Changing an antibody Fv against Cas2

The target is the bacterial CRISPR-associated endoribonuclease Cas2.

Target sequence: MFIVVSYDIKEDNRRLKVFKTLKNFGQWVQFSVFECNLSKIDYLKMRARLEELIKPEEGDSIRFYFLCEIDIKKIERIGGTQPLPEEAIIL

Starting Fv, numbered sequentially along its heavy (H:) and light (L:) chains: VH: QITLKESGPTLVKPTQTLTLTCTVSGFSLTDDIVNWIRQPPGKALEWLGVIRITGNKNYNAAFMSRLTITKDNSKNQVVLTMNNMDPVDTATYYCAREYFDYDDDIIDYWGQGTLVTVSS VL: DIQMTQSPSSLSASVGDRVTITCKASQDILEIDAWYQQKPGKAPKLLIYDTSKRHTGVPDRFSGSGYGTDFTFTISSLQPEDIATYFCQQDYELPVTFGQGTKLEIK

Predicted complex (target, then binder):
């Protein structure tokens, strides 16, 4: 499953913990954005940990965008490092 | 009991490839993360890289061209490969577990380390 | 890369003394990830994480504090078994970096 994760976390320490959690599951591509390729089991682990960390009542949000193969091929990037997810995930 | 143990050669010649194996016990490589860290004699610790639960890796840019980290979850093994060894790479090499929970993300248990000497 | 600068490089103290070691980050890291104890010929042992939290089994005499760039590690009453080198660590951004260490000796 290829997933783009975008987050908006209000408190600095909570935001750092969300960032460190996402490093364990995916590739940091830019501020508050990760690209992940996960089995369903690893996705559920990631989601459960993120749900424990965030406080939606304080304005925190996370978005999960699931992309199919065709949409992955259409991703366009201006600037930054060429992401590993497409090739690293296959390997 | 959580343990990590580094194994491999203790003496390598310049230009040779170093391969070290970290054998882990007391935790699963599907749940926790392994880092490789070295300490040159009398110097500060240097982080080499990490392999994460999904198999994703990050390497220290200073070593990235020579460094490969792999794992086999079923064998409880993490393998460090470092090409083109030089006498400056003489150090004690550690593998260390990074415990990862919703509140905590810490390197908490280290292997005993193995001294690797690079000399003619 | 984030540089972690420890002070002092070494110190000598008596049993029962209060010992203070500092770590300064080259940029704001919010929290410091860890303080380790390393005895000669041994691997590092985690004492303090997330600036002030004691790892399991770590005695109460060990404590940590700070925020941002300046962090402090304290031994409230030095014991003979506390002879070691102490290191700080950040993992705010990669590469993970460590302080150069503070060697603690008993007078």
């Amino acid at each position: 499953m290829f997933i783009v994760v975008s987050y908006d976390i209000k408190e600095d320490n909570r935001r750092l913990k969300v960032f460190k959690t996402l490093k364990n599951f995916g590739q940091w591509v830019q501020f508050s954005v990760f690209e992940c390729n996960l089995s369903k089991i690893d996705y559920l682990k990631m989601r459960a940990r993120l749900e424990e960390l965030i406080k939606p009542e304080e304005g925190d949000s996370i978005r999960f965008y699931f992309l199919c193969e065709i949409d992955i091929k259409k991703i366009e990037r201006i600037g930054g490092t060429q992401p590993l997810p497409e090739e690293a995930i296959i390997l | 009991q959580i343990t990590l143990k580094e194994s491999g050669p203790t003496l390598v010649k310049p230009t040779q490839t170093l391969t070290l194996t970290c054998t882990v016990s007391g935790f699963s490589l599907t749940d926790d993360i392994v880092n490789w860290i070295r300490q040159p004699p009398g110097k500060a610790l240097e982080w080499l890289g990490v392999i994460r639960i999904t198999g994703n890796k990050n390497y220290n840019a200073a070593f990235m061209s020579r460094l490969t980290i792999t794992k086999d979850n079923s064998k409880n093994q993490v393998v460090l490969t470092m090409n083109n060894m030089d006498p400056v790479d003489t150090a004690t090499y550690y593998c260390a577990r990074e415990y990862f929970d919703y509140d905590d993300d810490i390197i908490d248990y280290w292997g005993q380390g193995t001294l690797v000497t690079v000399s003619s | 890369d984030i540089q972690m600068t420890q002070s002092p490089s070494s110190l000598s103290a008596s049993v029962g003394d209060r010992v203070t070691i500092t770590c300064k980050a080259s940029q704001d890291i919010l929290e410091i990830d860890a303080w380790y104890q390393q005895k000669p010929g041994k691997a590092p042992k985690l004492l303090i994480y997330d600036t002030s939290k004691r790892h399991t089994g770590v005695p109460d005499r060990f404590s940590g504090s700070g925020y941002g760039t300046d962090f402090t590690f304290t031994i409230s009453s030095l014991q003979p078994e506390d002879i070691a080198t102490y290191f700080c660590q950040q993992d705010y951004e990669l590469p993970v970096t460590f302080g150069q260490g503070t060697k603690l000796e008993i007078k």

Every structure and binding outcome here comes from prediction, not measurement.

Does the H:I33L/H:R52W variant gain or lose affinity for the target?

Result: It loses a great deal of predicted affinity, and the starting design remains the running best. Originally, H:Ile33 in CDR-H1 rests on target Asn24, while H:Arg52 in CDR-H2 hydrogen-bonds to Asn24 and the Lys23 backbone. The variant cannot be placed reliably on the target, so its contacts are unknown and neither change can be singled out.

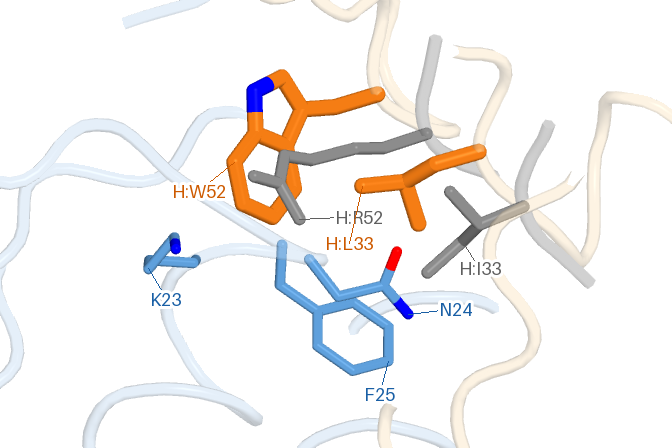
H:R52W and H:I33L, with old side chains gray, new ones orange, and target Lys23, Asn24 and Phe25 blue. Here and below, any dashes link polar atoms that lie close in one sampled model; a bond that most other predictions lack is treated as absent in the text.

If the running best acquires H:D105Q/L:E31K, which way does binding move?

Result: Upward, by prediction, and both changes are kept. In CDR-H3, H:Asp105 only grazes target Lys20 and Asn24, whereas the longer, neutral glutamine hydrogen-bonds to Asn24. In CDR-L1, L:Lys31 gives up the glutamate's hydrogen bond to target Asn13. The glutamine's bond may explain the gain, though the changes are not tested separately.

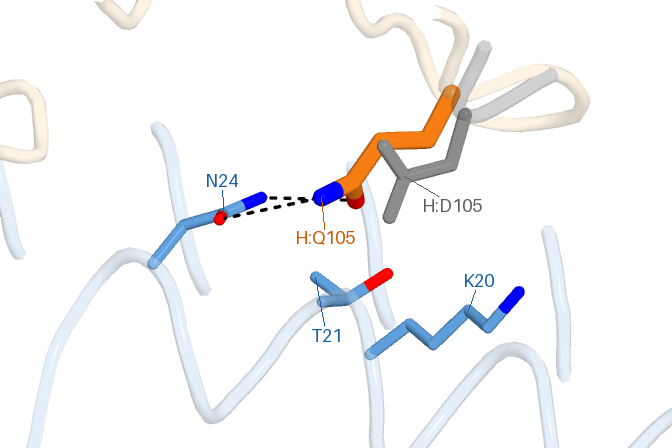
H:D105Q beside target Lys20, Thr21 and Asn24.

What does H:D101G do to affinity?

Result: It raises predicted affinity and joins the running best. H:Asp101 in CDR-H3 hardly reaches target Arg49. With glycine there, the backbones of H:Gly101 and H:Phe100 hydrogen-bond to that arginine, although H:Asp31 loses its salt bridge to target Lys45. Glycine's flexibility probably lets the loop settle against Arg49.

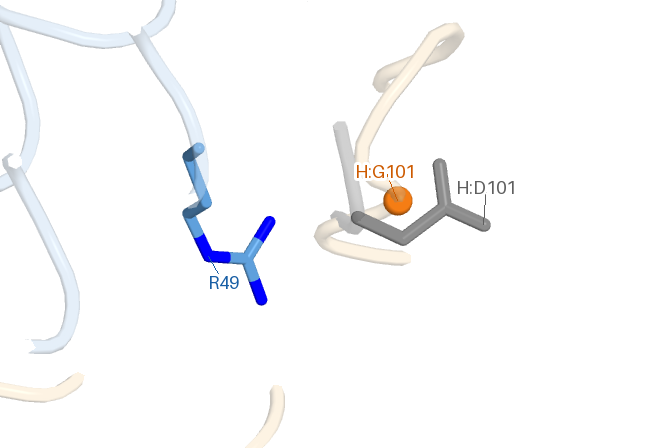
H:D101G beside target Arg49.

Does H:Y102T improve affinity?

Result: No, predicted affinity is about steady, and the change is not kept. H:Tyr102 in CDR-H3 lies against target Arg49 and Glu52; threonine meets Glu52 and Leu53 on the same helix. One patch of packing seems to substitute for another.

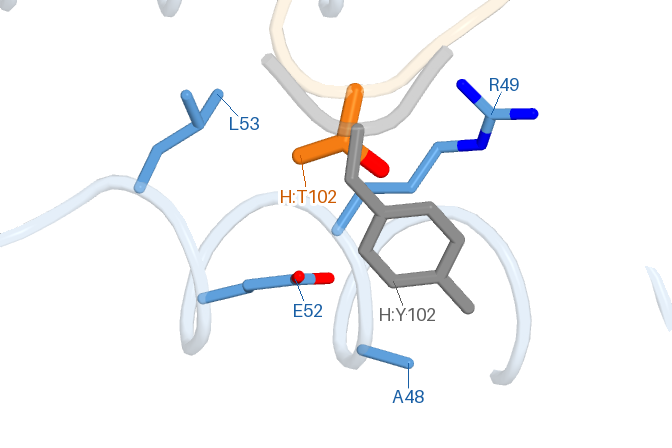
H:Y102T beside target Arg49, Glu52 and Leu53.

What is the effect of H:I53V/L:I32D on binding?

Result: Positive, as modelled, and both changes carry forward. L:Ile32 in CDR-L1 has no lasting contact, but aspartate meets target Leu16 and forms a salt bridge with Lys20. That lysine also gains a salt bridge to L:Asp91 while losing one to L:Asp33. In CDR-H2, H:Val53 gives up the isoleucine's packing against target Phe25. An acid facing this lysine-rich helix is the likelier benefit, but that is an inference.

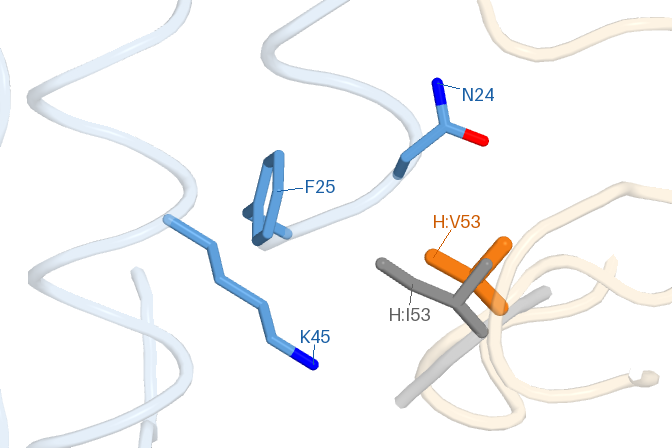
H:I53V beside target Asn24, Phe25 and Lys45.

Does the H:G101K/H:D103N variant gain or lose affinity?

Result: It loses predicted affinity and is set aside. H:Lys101 lacks the glycine's backbone hydrogen bond to target Arg49 and brings a positive charge near it. Further along CDR-H3, H:Asn103 keeps a backbone hydrogen bond to target Lys17 and reaches Leu53, but cannot form the aspartate's salt bridge with Lys17. Either loss could contribute.

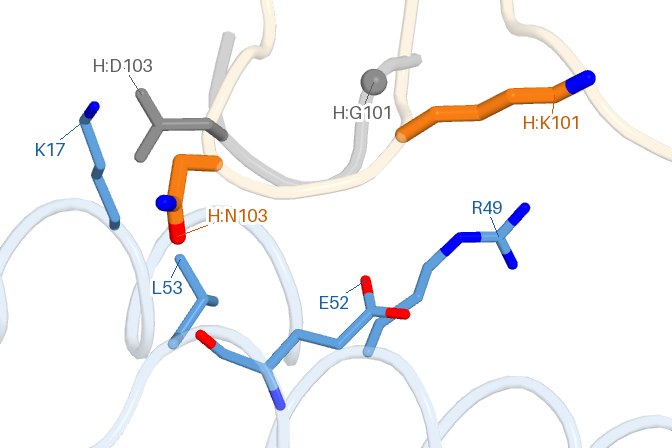
H:D103N and H:G101K beside target Lys17, Arg49 and Leu53.

Suppose the running best takes on H:Y102T/H:Q105D: where does binding go?

Result: Sharply downward in the prediction, so neither change is kept. H:Thr102 still lies against target Arg49 and Glu52, but H:Asp105 loses the glutamine's packing against Lys20 and its hydrogen bond to Asn24. Since H:Y102T alone makes little difference in an earlier design, suspicion falls mainly on the return to aspartate.

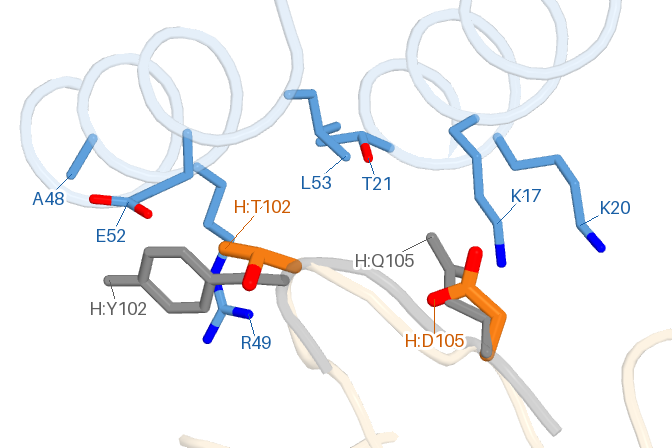
H:Y102T and H:Q105D beside target Lys17, Lys20, Arg49 and Glu52.

What happens to affinity with H:R52V?

Result: Predicted affinity falls steeply, and the arginine stays. H:Arg52 lies along target Lys23 and Asn24 and hydrogen-bonds to the latter. Valine touches Asn24 and Phe25 instead, the Fv shifts, and H:Thr54 and H:Asn56 lose their existing hydrogen bonds to the target backbone. Arginine's reach appears to hold CDR-H2 in place, despite the like charge of Lys23.

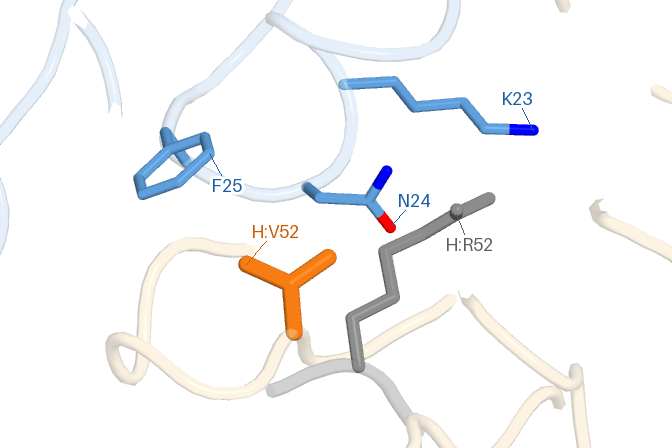
H:R52V beside target Lys23, Asn24 and Phe25.

Is affinity improved by H:I33P/H:T54V?

Result: Yes, computed affinity improves, and this variant becomes the running best. H:Thr54 in CDR-H2 touches target Phe25 and hydrogen-bonds to the Asn24 backbone. Valine, similar in size but nonpolar, trades that bond for broader packing across Phe25, Leu38 and Asp42. H:Pro33, like the isoleucine before it, only brushes Asn24. Meanwhile H:Gln105 moves its hydrogen bond to target Thr21, and H:Arg52 loses its own to Asn24. A better hydrophobic fit is plausible, though proline may also help by shaping CDR-H1.

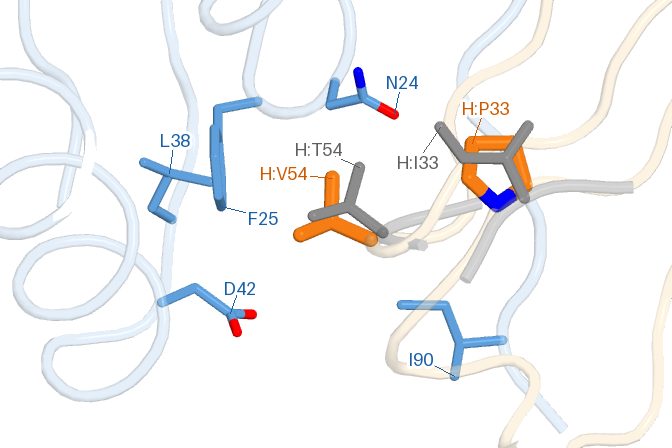
H:T54V and H:I33P beside target Asn24, Phe25, Leu38 and Asp42.

Briefly, how does H:N58M/L:L30Y affect binding?

Result: The predicted effect is strongly negative, and the running best stands. L:Leu30 in CDR-L1 nestles against target Asp12, Asn13 and Leu16, whereas tyrosine finds no stable contact. In CDR-H2, H:Met58 skims target Lys23 and Glu87, where asparagine had no steady partner. The Fv shifts, perhaps because the ring fits poorly in leucine's place.

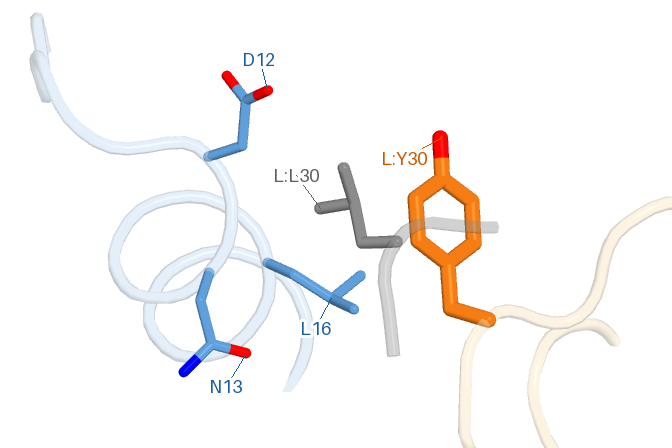
L:L30Y beside target Asp12, Asn13 and Leu16.

Is affinity gained or lost with H:N58Y/H:F100W?

Result: Much of the predicted affinity is lost, and both changes are dropped. H:Phe100 in CDR-H3 sits among target Thr21, Asn24, Phe25 and Arg49; the larger tryptophan exchanges Phe25 for Lys20. H:Tyr58 gains packing against target Lys23, Ile89 and Leu91 and a hydrogen bond to the Gly26 backbone. Yet the Fv moves and H:Gly101 loses its bond to Arg49, suggesting that added bulk at either position disturbs the fit.

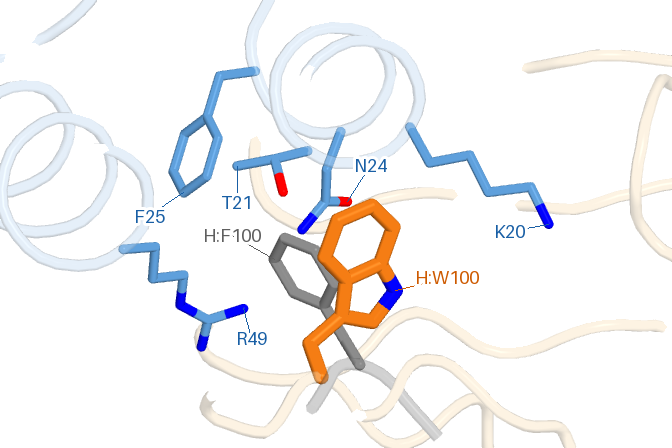
H:F100W beside target Lys20, Thr21, Asn24, Phe25 and Arg49.

With H:K57R/L:L30H added to the running best, which way does binding move?

Result: Downward, by prediction, so neither is adopted. H:Lys57 in CDR-H2 has no steady contact, and arginine scarcely reaches target Ile90. L:His30 loses the leucine's packing against target Asp12, Asn13 and Leu16. Tyrosine loses it too, which suggests a preference for an aliphatic side chain here.

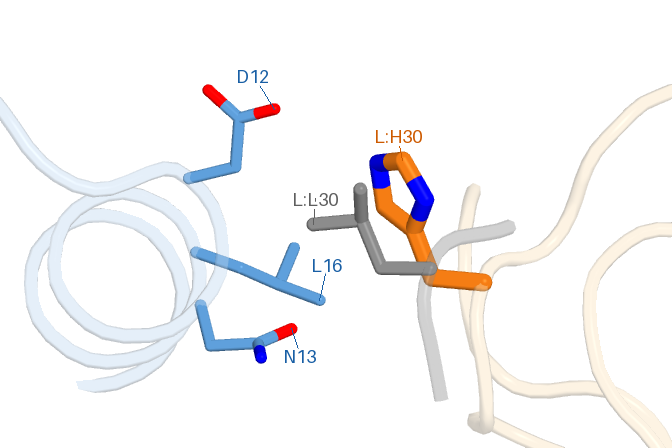
L:L30H beside target Asp12, Asn13 and Leu16.

What does H:D103I/L:D32E do to affinity?

Result: It leaves modelled affinity about unchanged and is not carried forward. H:Ile103 replaces the aspartate's salt bridge to target Lys17 with a backbone hydrogen bond. L:Glu32 preserves the contacts with target Leu16 and Lys20 and, being longer, also forms a salt bridge with Lys17. The light chain may be making up for what the heavy chain loses.

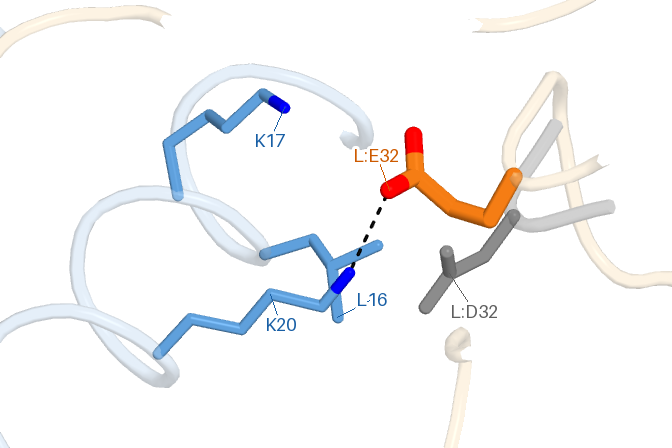
L:D32E beside target Leu16, Lys17 and Lys20.

Does H:F100Q/L:K31T improve affinity?

Result: No, predicted affinity drops, and the variant is set aside. H:Gln100 keeps the backbone bond to target Arg49 and hydrogen-bonds to Asn24, but the phenylalanine's broad packing disappears. L:Thr31 hydrogen-bonds to target Asn13, against which the lysine had been resting. Losing the aromatic ring seems the likelier cost.

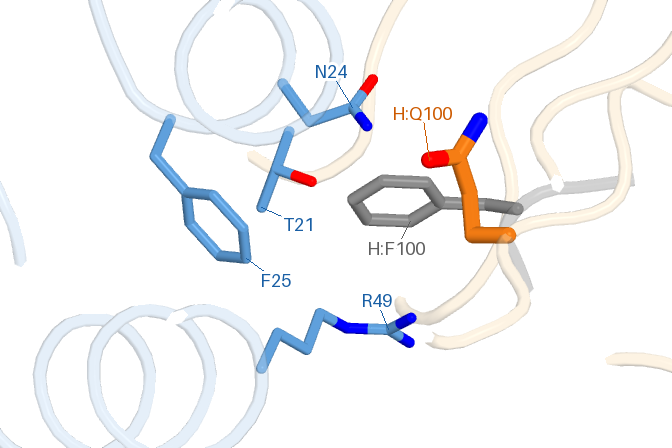
H:F100Q beside target Thr21, Asn24, Phe25 and Arg49.

What is the effect of H:K57H/L:K31S on binding?

Result: Neutral, as computed, and the running best stands. H:His57 makes only glancing contact with target Glu87. L:Ser31 removes a positive charge near target Lys17 and hydrogen-bonds to Asn13, while framework residue L:Tyr67 loses its bond to Asn13. These effects may cancel.

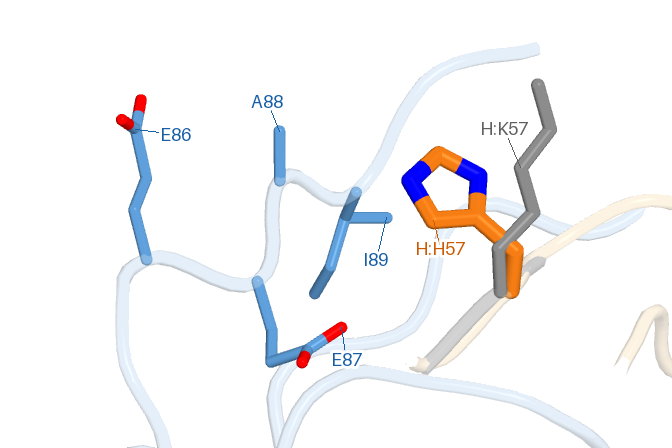
H:K57H beside target Glu86, Glu87, Ala88 and Ile89.

The overall best design carries H:I33P/H:I53V/H:T54V/H:D101G/H:D105Q and L:E31K/L:I32D. It is predicted to bind far better than the start, with a confidently modelled interface.

Final sequence: VH: QITLKESGPTLVKPTQTLTLTCTVSGFSLTDDPVNWIRQPPGKALEWLGVIRVVGNKNYNAAFMSRLTITKDNSKNQVVLTMNNMDPVDTATYYCAREYFGYDDQIIDYWGQGTLVTVSS VL: DIQMTQSPSSLSASVGDRVTITCKASQDILKDDAWYQQKPGKAPKLLIYDTSKRHTGVPDRFSGSGYGTDFTFTISSLQPEDIATYFCQQDYELPVTFGQGTKLEIK

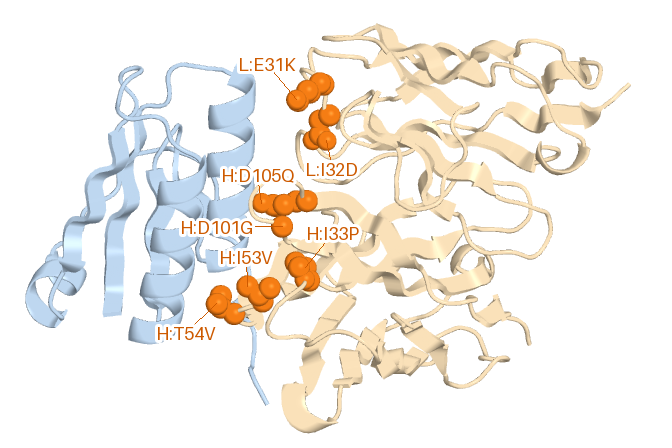
The final complex, with the target pale blue, the binder pale orange and side chains that differ from the start as orange spheres.

On the heavy chain, the predictions favor a long H:Arg52 across target Lys23 and Asn24, and a flexible H:Gly101 whose backbone meets target Arg49; both are supported by single changes. Paired changes suggest an aromatic H:Phe100 against target Thr21, Asn24, Phe25 and Arg49, a small nonpolar H:Val54 against Phe25 and Leu38, and a neutral, hydrogen-bonding H:Gln105 near Lys20 and Thr21. On the light chain, they point to an aliphatic L:Leu30 against target Asp12, Asn13 and Leu16, and an acid at L:32 facing Lys20.

There appears to be more freedom at H:57, H:102 and L:31, and perhaps at H:103 if another acid pairs with target Lys17. The predictions disfavor valine at H:52 and, with less certain attribution, tryptophan there, tryptophan or glutamine at H:100, lysine at H:101, aspartate at H:105, bulky residues at H:58 and rings at L:30.